Side-chain replacements in a minibinder directed at an acyl-CoA thioesterase

The target is an acyl-CoA thioesterase from unclassified Gammaproteobacteria. The site consists of an exposed β-strand, its flanking loops and a neighbouring helix.

Target sequence: MPDSSPKTVLETEFPVRYAETDAMGVVHHANYLVYFEEGRSQYMRDLGSNYAEVEASGYQLPVTEAQLRYVGSRCYGDKIRVRTWVEENLSRRVTFRYEVVDPDSGNVLVTGYTRHVWTDTAGRVTRVPDSWKRIIG

Starting sequence of the 69-residue binder: QYIDFHVRRGFYKDKKGRPMIRISYKEFGEDGELLDEDEEEVLVDPSKTLYDYLKDFLKRSEERKRARQ

Backbone model:
């Protein structure tokens, strides 16, 4: 049974820039990982100093896996909205989920996730810090 | 119809125990039929991001597809 705890969804919106596109003006498929990263970075910034303190305590959250599903595309000059949330918050692992949508139509264009593991500064897998649990719930 | 990409690191090792990253795609048609797929495993390079791996994979996959035609 899924956990029914509330989930916070962060939305951020920006135009597609020329550098993100191929010669036809279409967003390069790999660049959607950069859009995911932007959404995740803003999600983490919105958590504020609490996450900065987690990192300062010697924890890192490197990415170990990404999955993307493309059902539509965007072009240079189009707007996109990236929706980001935590899907799983486990003892050693965090999963972020993403949707890239057309803000005008609401159509979902790309979905996916990134998976992250907690490590110390030496790259060894650790348990989730207690301070992270307090931030995410 | 849709295209799925999957990039995963840290759980695969080569014959010498060196960590590998696996990249794959599958393309599906409107009826859910598999239209195309490709995959590769490469050594983890600490200077690369998942974006770099996916970008390089897509380029190599397209080259392999053209070579088969």

All structures and outcomes described here come from computational prediction of the interface, and none from measurement.

In the starting model, the binder's first strand and the loop before it pair with target residues Thr64 to Tyr70 through backbone hydrogen bonds. The binder's helix sets Leu50, Tyr51 and Leu54 against a largely nonpolar target patch formed by Ala30, Asn31, Leu33, Val34, Val63 and Ala66. Each design is made from, and compared with, the best sequence so far, called the parent sequence.

1. With Tyr2→Gln, Leu54→Met and Leu58→Arg, the modelled interface deteriorates sharply. In the parent, loop residue Tyr2 lies against target Arg69, helix residue Leu54 covers target Ala30 and Leu33, and Leu58 only grazes target His28 to Ala30. The variant cannot be placed reliably on the target. Losing an aromatic ring, loosening a nonpolar contact and adding a charge may each contribute, but their effects cannot be separated.

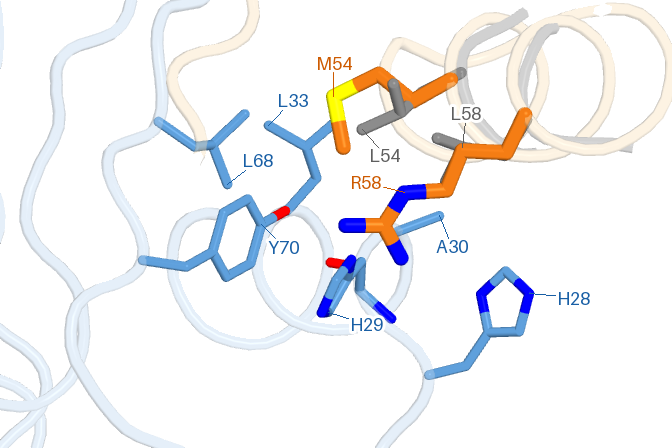
Leu54→Met and Leu58→Arg are overlaid on the parent pose near target His28, His29, Ala30 and Leu33, with old side chains gray, new ones orange and target residues blue. Only one of the repeated predictions is pictured each time, with dashes for its possible hydrogen bonds; the text follows the consensus of the predictions, so the two can differ.

2. Tyr51→Phe, in the binder helix, is predicted to be damaging. Both rings rest on target Ala30, Asn31 and Val34, so the contacts do not explain the loss. The hydroxyl may suit the partly polar surroundings of Asn31.

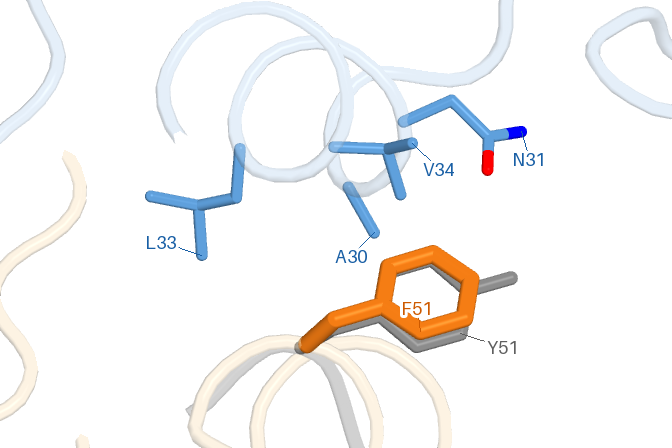
Tyr51→Phe is shown with target Ala30, Asn31, Leu33 and Val34.

3. The strand replacement Asp4→Asn causes a large deterioration in the modelled interface. Asp4 forms a salt bridge with target Arg69, and asparagine keeps roughly its shape without its charge. No dependable pose emerges, suggesting that the charge pair helps hold the starting arrangement together.

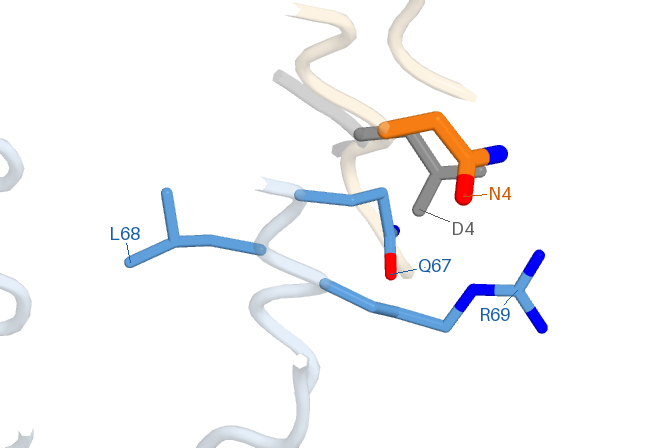
Asp4→Asn is overlaid on the parent pose beside target Gln67, Leu68 and Arg69.

4. Ile3→Thr, in the binder's opening loop, makes the modelled interface worse. The backbone hydrogen bond to target Tyr70 survives, but packing against that residue is lost. The smaller, more polar threonine probably covers the aromatic ring less well.

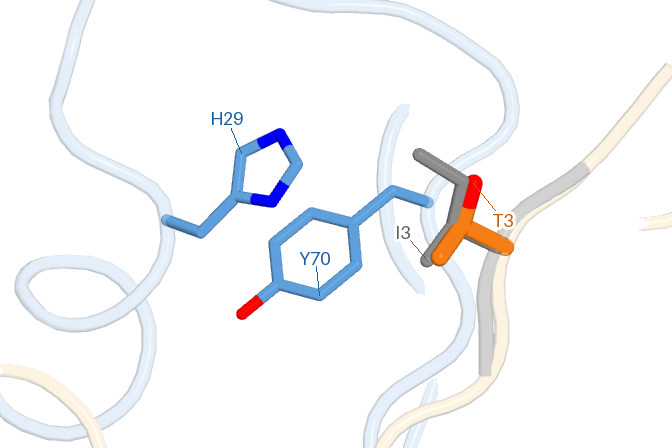
Ile3→Thr is shown with target His29 and Tyr70.

5. Together, Tyr2→Phe, Asp4→Lys and Leu58→Ile are predicted to be severely damaging. The binder has no reliable placement. Lysine puts a positive charge where Asp4 pairs with target Arg69, making repulsion a plausible cause in line with design 3, although the two conservative replacements may also matter.

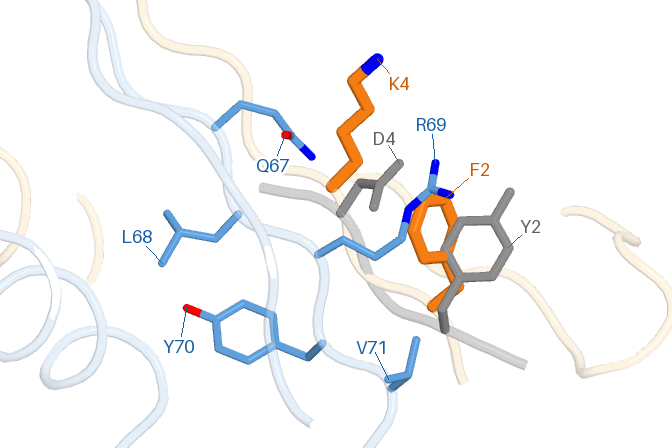
Asp4→Lys and Tyr2→Phe are superimposed on the parent pose along target Gln67 to Val71.

6. The modelled interface deteriorates with Ile3→Arg. A long, charged side chain replaces the compact hydrocarbon on target Tyr70, and the pose becomes uncertain. Taken with design 4, this suggests a preference for nonpolar packing at binder position 3. The starting design remains the parent sequence.

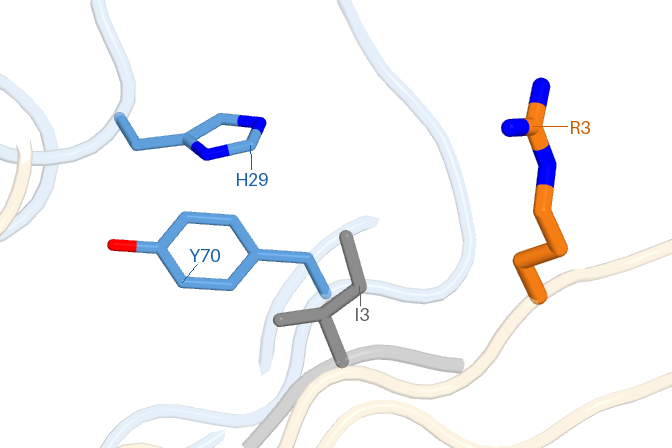
Ile3→Arg is overlaid on the parent pose near target His29 and Tyr70.

7. With Leu50→Tyr in the helix, the modelled interface improves greatly. Leucine contacts target Val63 and Ala66, whereas tyrosine extends across Val63, Thr64 and Glu65 and hydrogen-bonds to the Thr64 backbone. The broad ring and its polar anchor appear to outweigh the loss of packing between binder Arg9 and target Thr64. This design becomes the parent sequence.

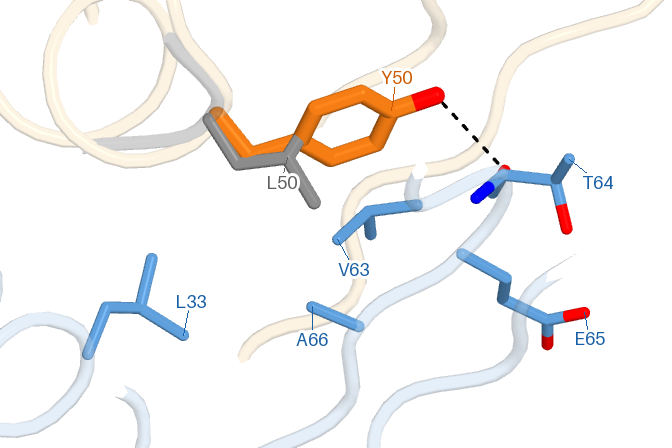
Leu50→Tyr is shown with target Leu33 and Val63 to Ala66.

8. Combining Phe5→Glu with Arg18→Asn is predicted to be highly damaging. In the parent, Phe5 lies against target His29 and Tyr70 and pairs with the Leu68 backbone. The variant adopts a different pose, in which Glu5 has no persistent target contact. Position 18, on the binder's second strand, has none before or after. Loss of the ring is the more obvious explanation in this setting, but the design does not isolate it.

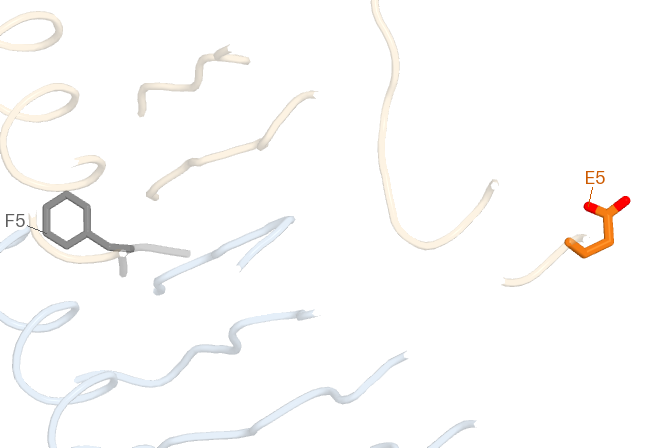
Phe5→Glu is shown with the parent binder laid onto the new pose, where no target residue is near enough to draw.

9. The paired strand replacements Arg9→Ile and Gly10→His are predicted to be advantageous. The pose shifts, moving the strand pairing along by two residues. Where Arg9 bonds to the backbone of target Thr64, Ile9 bonds to that of Ala66 and also packs against it, while His10 only brushes target Thr64 and Glu65. Binder Phe5 takes over the backbone bond to target Tyr70 from Ile3, which now also reaches target Val71 and Gly72. Binder Tyr2 and Asp4 stop packing against target Arg69, although the salt bridge persists. Adding a β-branched residue and removing a flexible glycine could both favor a regular strand, so neither alone can be credited. Both enter the parent sequence.

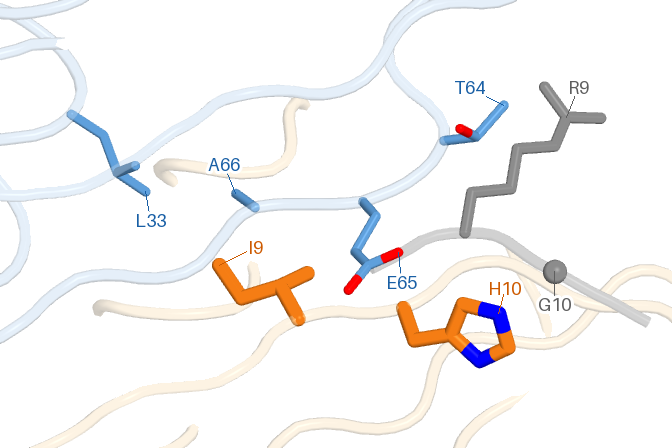
Arg9→Ile and Gly10→His are shown near target Leu33, Thr64, Glu65 and Ala66, with the parent binder laid onto the new pose.

10. Asp4→Asn with Ile9→Met makes the modelled interface much worse. No trustworthy pose is found. The first replacement removes the charge facing target Arg69, and the second puts a flexible, unbranched side chain in place of the one on target Ala66. Either could unsettle the paired strands.

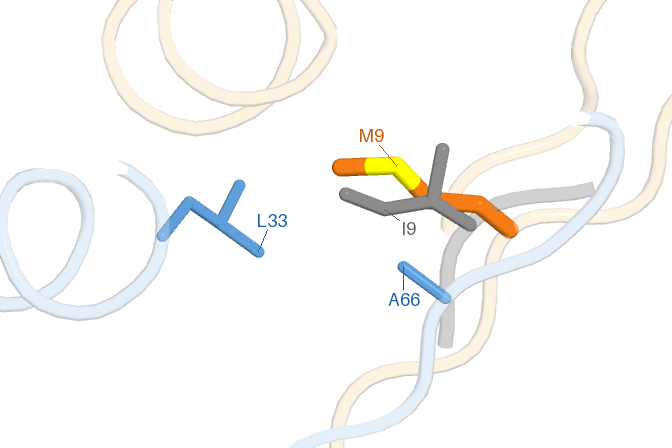
Ile9→Met is overlaid on the parent pose beside target Leu33 and Ala66.

11. Leu54→Gly is predicted to be strongly damaging. Glycine loses the leucine's contacts with target Ala30 and Leu33. Binder Tyr51 trades Ala30 for Leu33, and binder Val7 and Arg8 lose their packing against target Tyr70 and Gln67, respectively. Leu54 thus seems to support both the helix and strand contacts, and glycine may also weaken the helix itself.

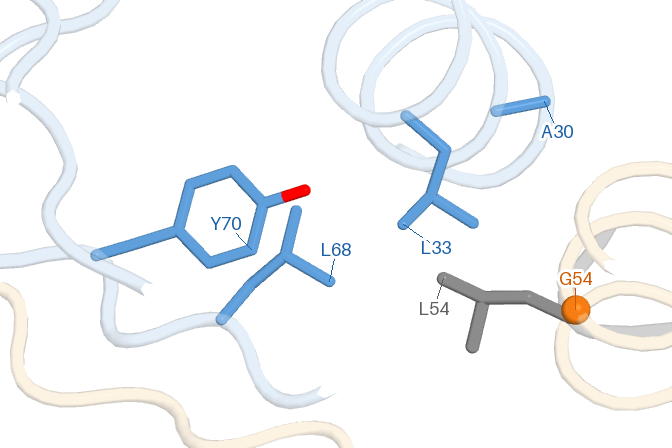
Leu54→Gly is shown with target Ala30, Leu33, Leu68 and Tyr70.

12. After Asp4→Trp and Tyr50→Glu, the modelled interface deteriorates markedly. Trp4 lies against target Arg69 and Val71 but cannot form the salt bridge. Glu50 retains the tyrosine's contacts with target Leu33 and Val63 and loses those with Ala66 and Thr114. Elsewhere, binder His6 switches its hydrogen bond from target Arg69 to Gln67, and binder Ile3 leaves target Gly72. A carboxylate on a nonpolar patch is probably costly, though its share of the loss is unknown.

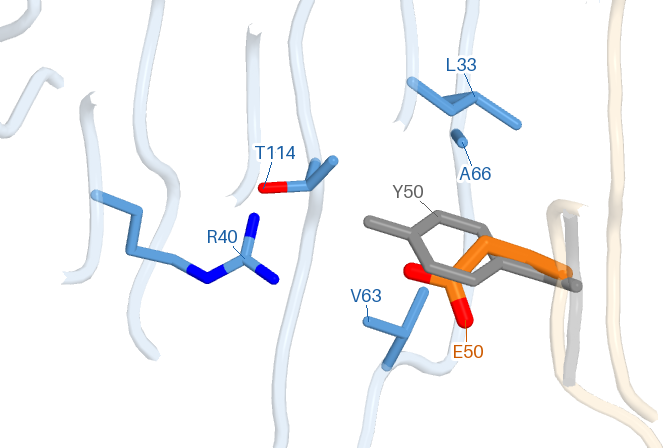
Tyr50→Glu is shown with target Leu33, Arg40, Val63, Ala66 and Thr114.

13. A design carrying Ile3→Ser, Phe5→Trp and Tyr51→Trp has a far poorer modelled interface. Ser3 still touches target Tyr70 but no longer Val71 or Gly72. Trp5 preserves the phenylalanine's contacts, and Trp51 gains a hydrogen bond to the backbone of target Ala30 while losing Asn31. Binder Arg8 also loses its packing against target Gln67. Reduced loop coverage and awkwardly large rings are both possible causes. Design 9 remains the parent sequence.

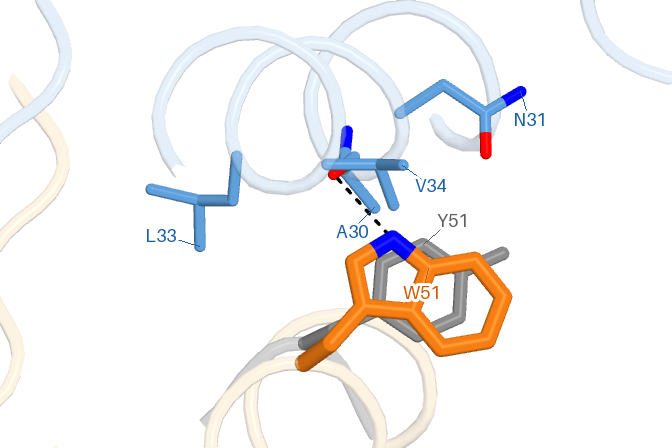
Tyr51→Trp is shown with target Ala30, Asn31, Leu33 and Val34.

14. Phe5→Glu, made alone, improves the modelled interface. Glu5 keeps the packing against target His29 and Tyr70 and the backbone bond to Tyr70, and it adds a hydrogen bond to His29. Its methylene groups can supply contact surface while its carboxylate engages the histidine. The contrast with design 8 may reflect the shifted strand pairing, although that design also carries Arg18→Asn. Glu5 is carried forward.

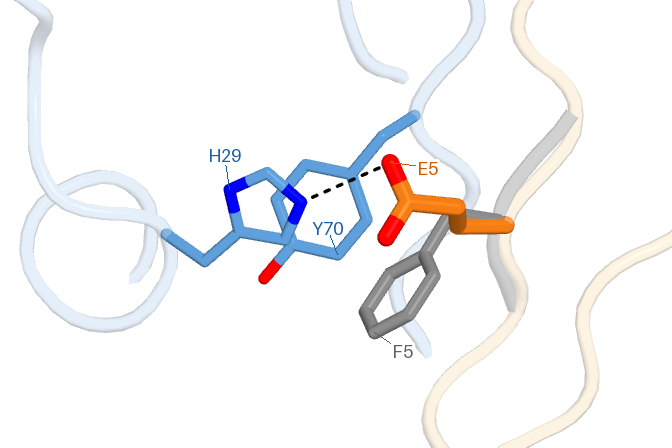
Phe5→Glu is shown with target His29 and Tyr70.

15. The combination of Asp4→Asn, His6→Leu and Tyr50→Leu is predicted to be advantageous. Asn4 holds target Arg69 by a hydrogen bond in place of the salt bridge. On the same face of the strand, Leu6 spans target Gln67 and Arg69, where histidine packs only against Arg69. Leu50 keeps target Leu33 and Val63 but gives up Ala66. Asn4 also occurs in designs 3 and 10, so its acceptability seems to depend on context, perhaps on added support from Glu5 or Leu6. Tyr50 may have become dispensable because it lacks its bond to target Thr64 in the shifted pose. No single effect is isolated, and all three replacements pass into the parent sequence.

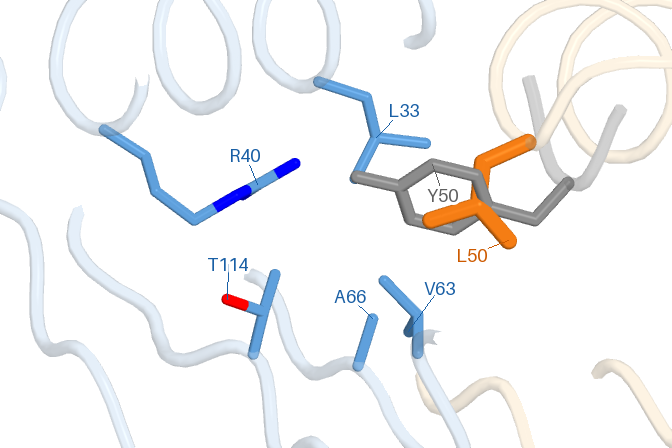
Tyr50→Leu is shown with target Leu33, Arg40, Val63, Ala66 and Thr114.

16. Leu6→Glu is predicted to be tolerated, leaving the interface about as favorable as before. Glutamate makes only glancing contact with target Gln67, Leu68 and Arg69. The leucine's packing may therefore be inessential, or attraction to Arg69 may compensate for its loss. The parent sequence keeps Leu6.

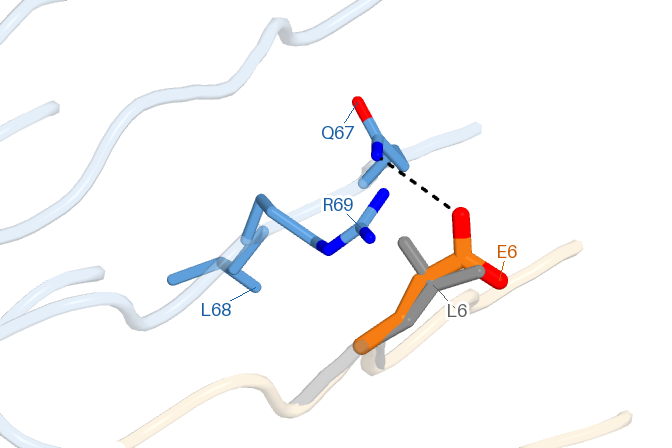
Leu6→Glu is shown with target Gln67, Leu68 and Arg69.

17. With Glu5→Leu, Tyr51→Lys and Leu54→Val, the modelled interface deteriorates. Leu5 maintains the packing and backbone pairing but loses the hydrogen bond to target His29. Lys51 keeps the tyrosine's partners and adds a hydrogen bond to target Asn31, and Val54 still meets target Ala30 and Leu33. Binder Ile3 loses contact with target Gly72. The missing His29 bond would fit design 14, but reduced nonpolar bulk on the helix could also contribute.

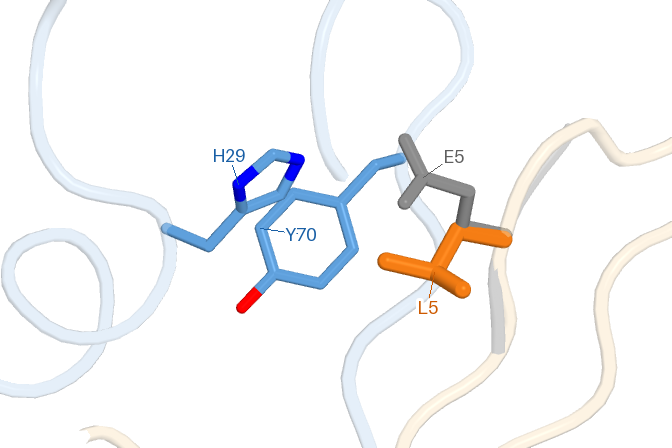
Glu5→Leu is shown with target His29 and Tyr70.

The best sequence overall is design 15, whose interface is predicted with confidence and is far better than the starting one. Its net replacements are Asp4→Asn, Phe5→Glu, His6→Leu, Arg9→Ile and Gly10→His.

Final sequence: QYINELVRIHFYKDKKGRPMIRISYKEFGEDGELLDEDEEEVLVDPSKTLYDYLKDFLKRSEERKRARQ

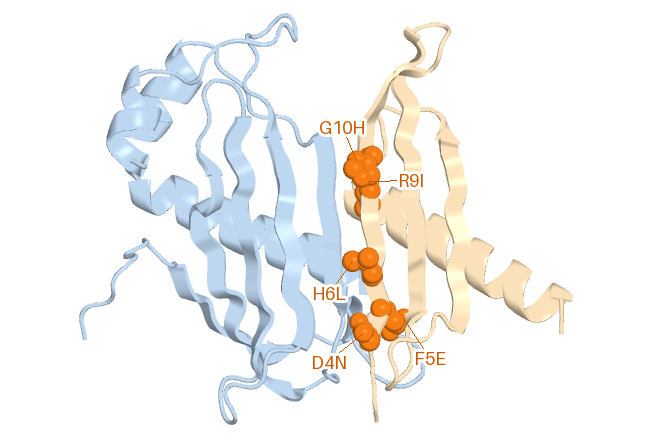
The final complex is shown with the target pale blue, the binder pale orange and the side chains that differ from the start as orange spheres.

The predictions favor a binder that pairs with the target's exposed strand, with backbone bonds from binder Glu5, Val7, Ile9 and Phe11 to target Tyr70, Leu68, Ala66 and Thr64, respectively. In this alignment they favor isoleucine at position 3 to cover target Tyr70 to Gly72, glutamate at position 5 to engage target His29, and isoleucine at position 9, introduced together with His10, over target Ala66. Position 4 is best kept a polar partner for target Arg69, with aspartate preferred in the starting context and asparagine accepted in the final one. Position 6 takes either leucine or glutamate.

On the helix, the models favor substantial, mostly nonpolar side chains over target Ala30, Leu33, Val34 and Val63: leucine or tyrosine at position 50 depending on the pose, tyrosine at 51 and leucine at 54. Single replacements argue against threonine or arginine at 3, phenylalanine at 51 and especially glycine at 54. Combined replacements argue less directly against lysine or tryptophan at 4 and glutamate at 50. These preferences appear to depend on the pose and the neighbouring residues, so a replacement predicted to be damaging in one parent can merit another test in a later one.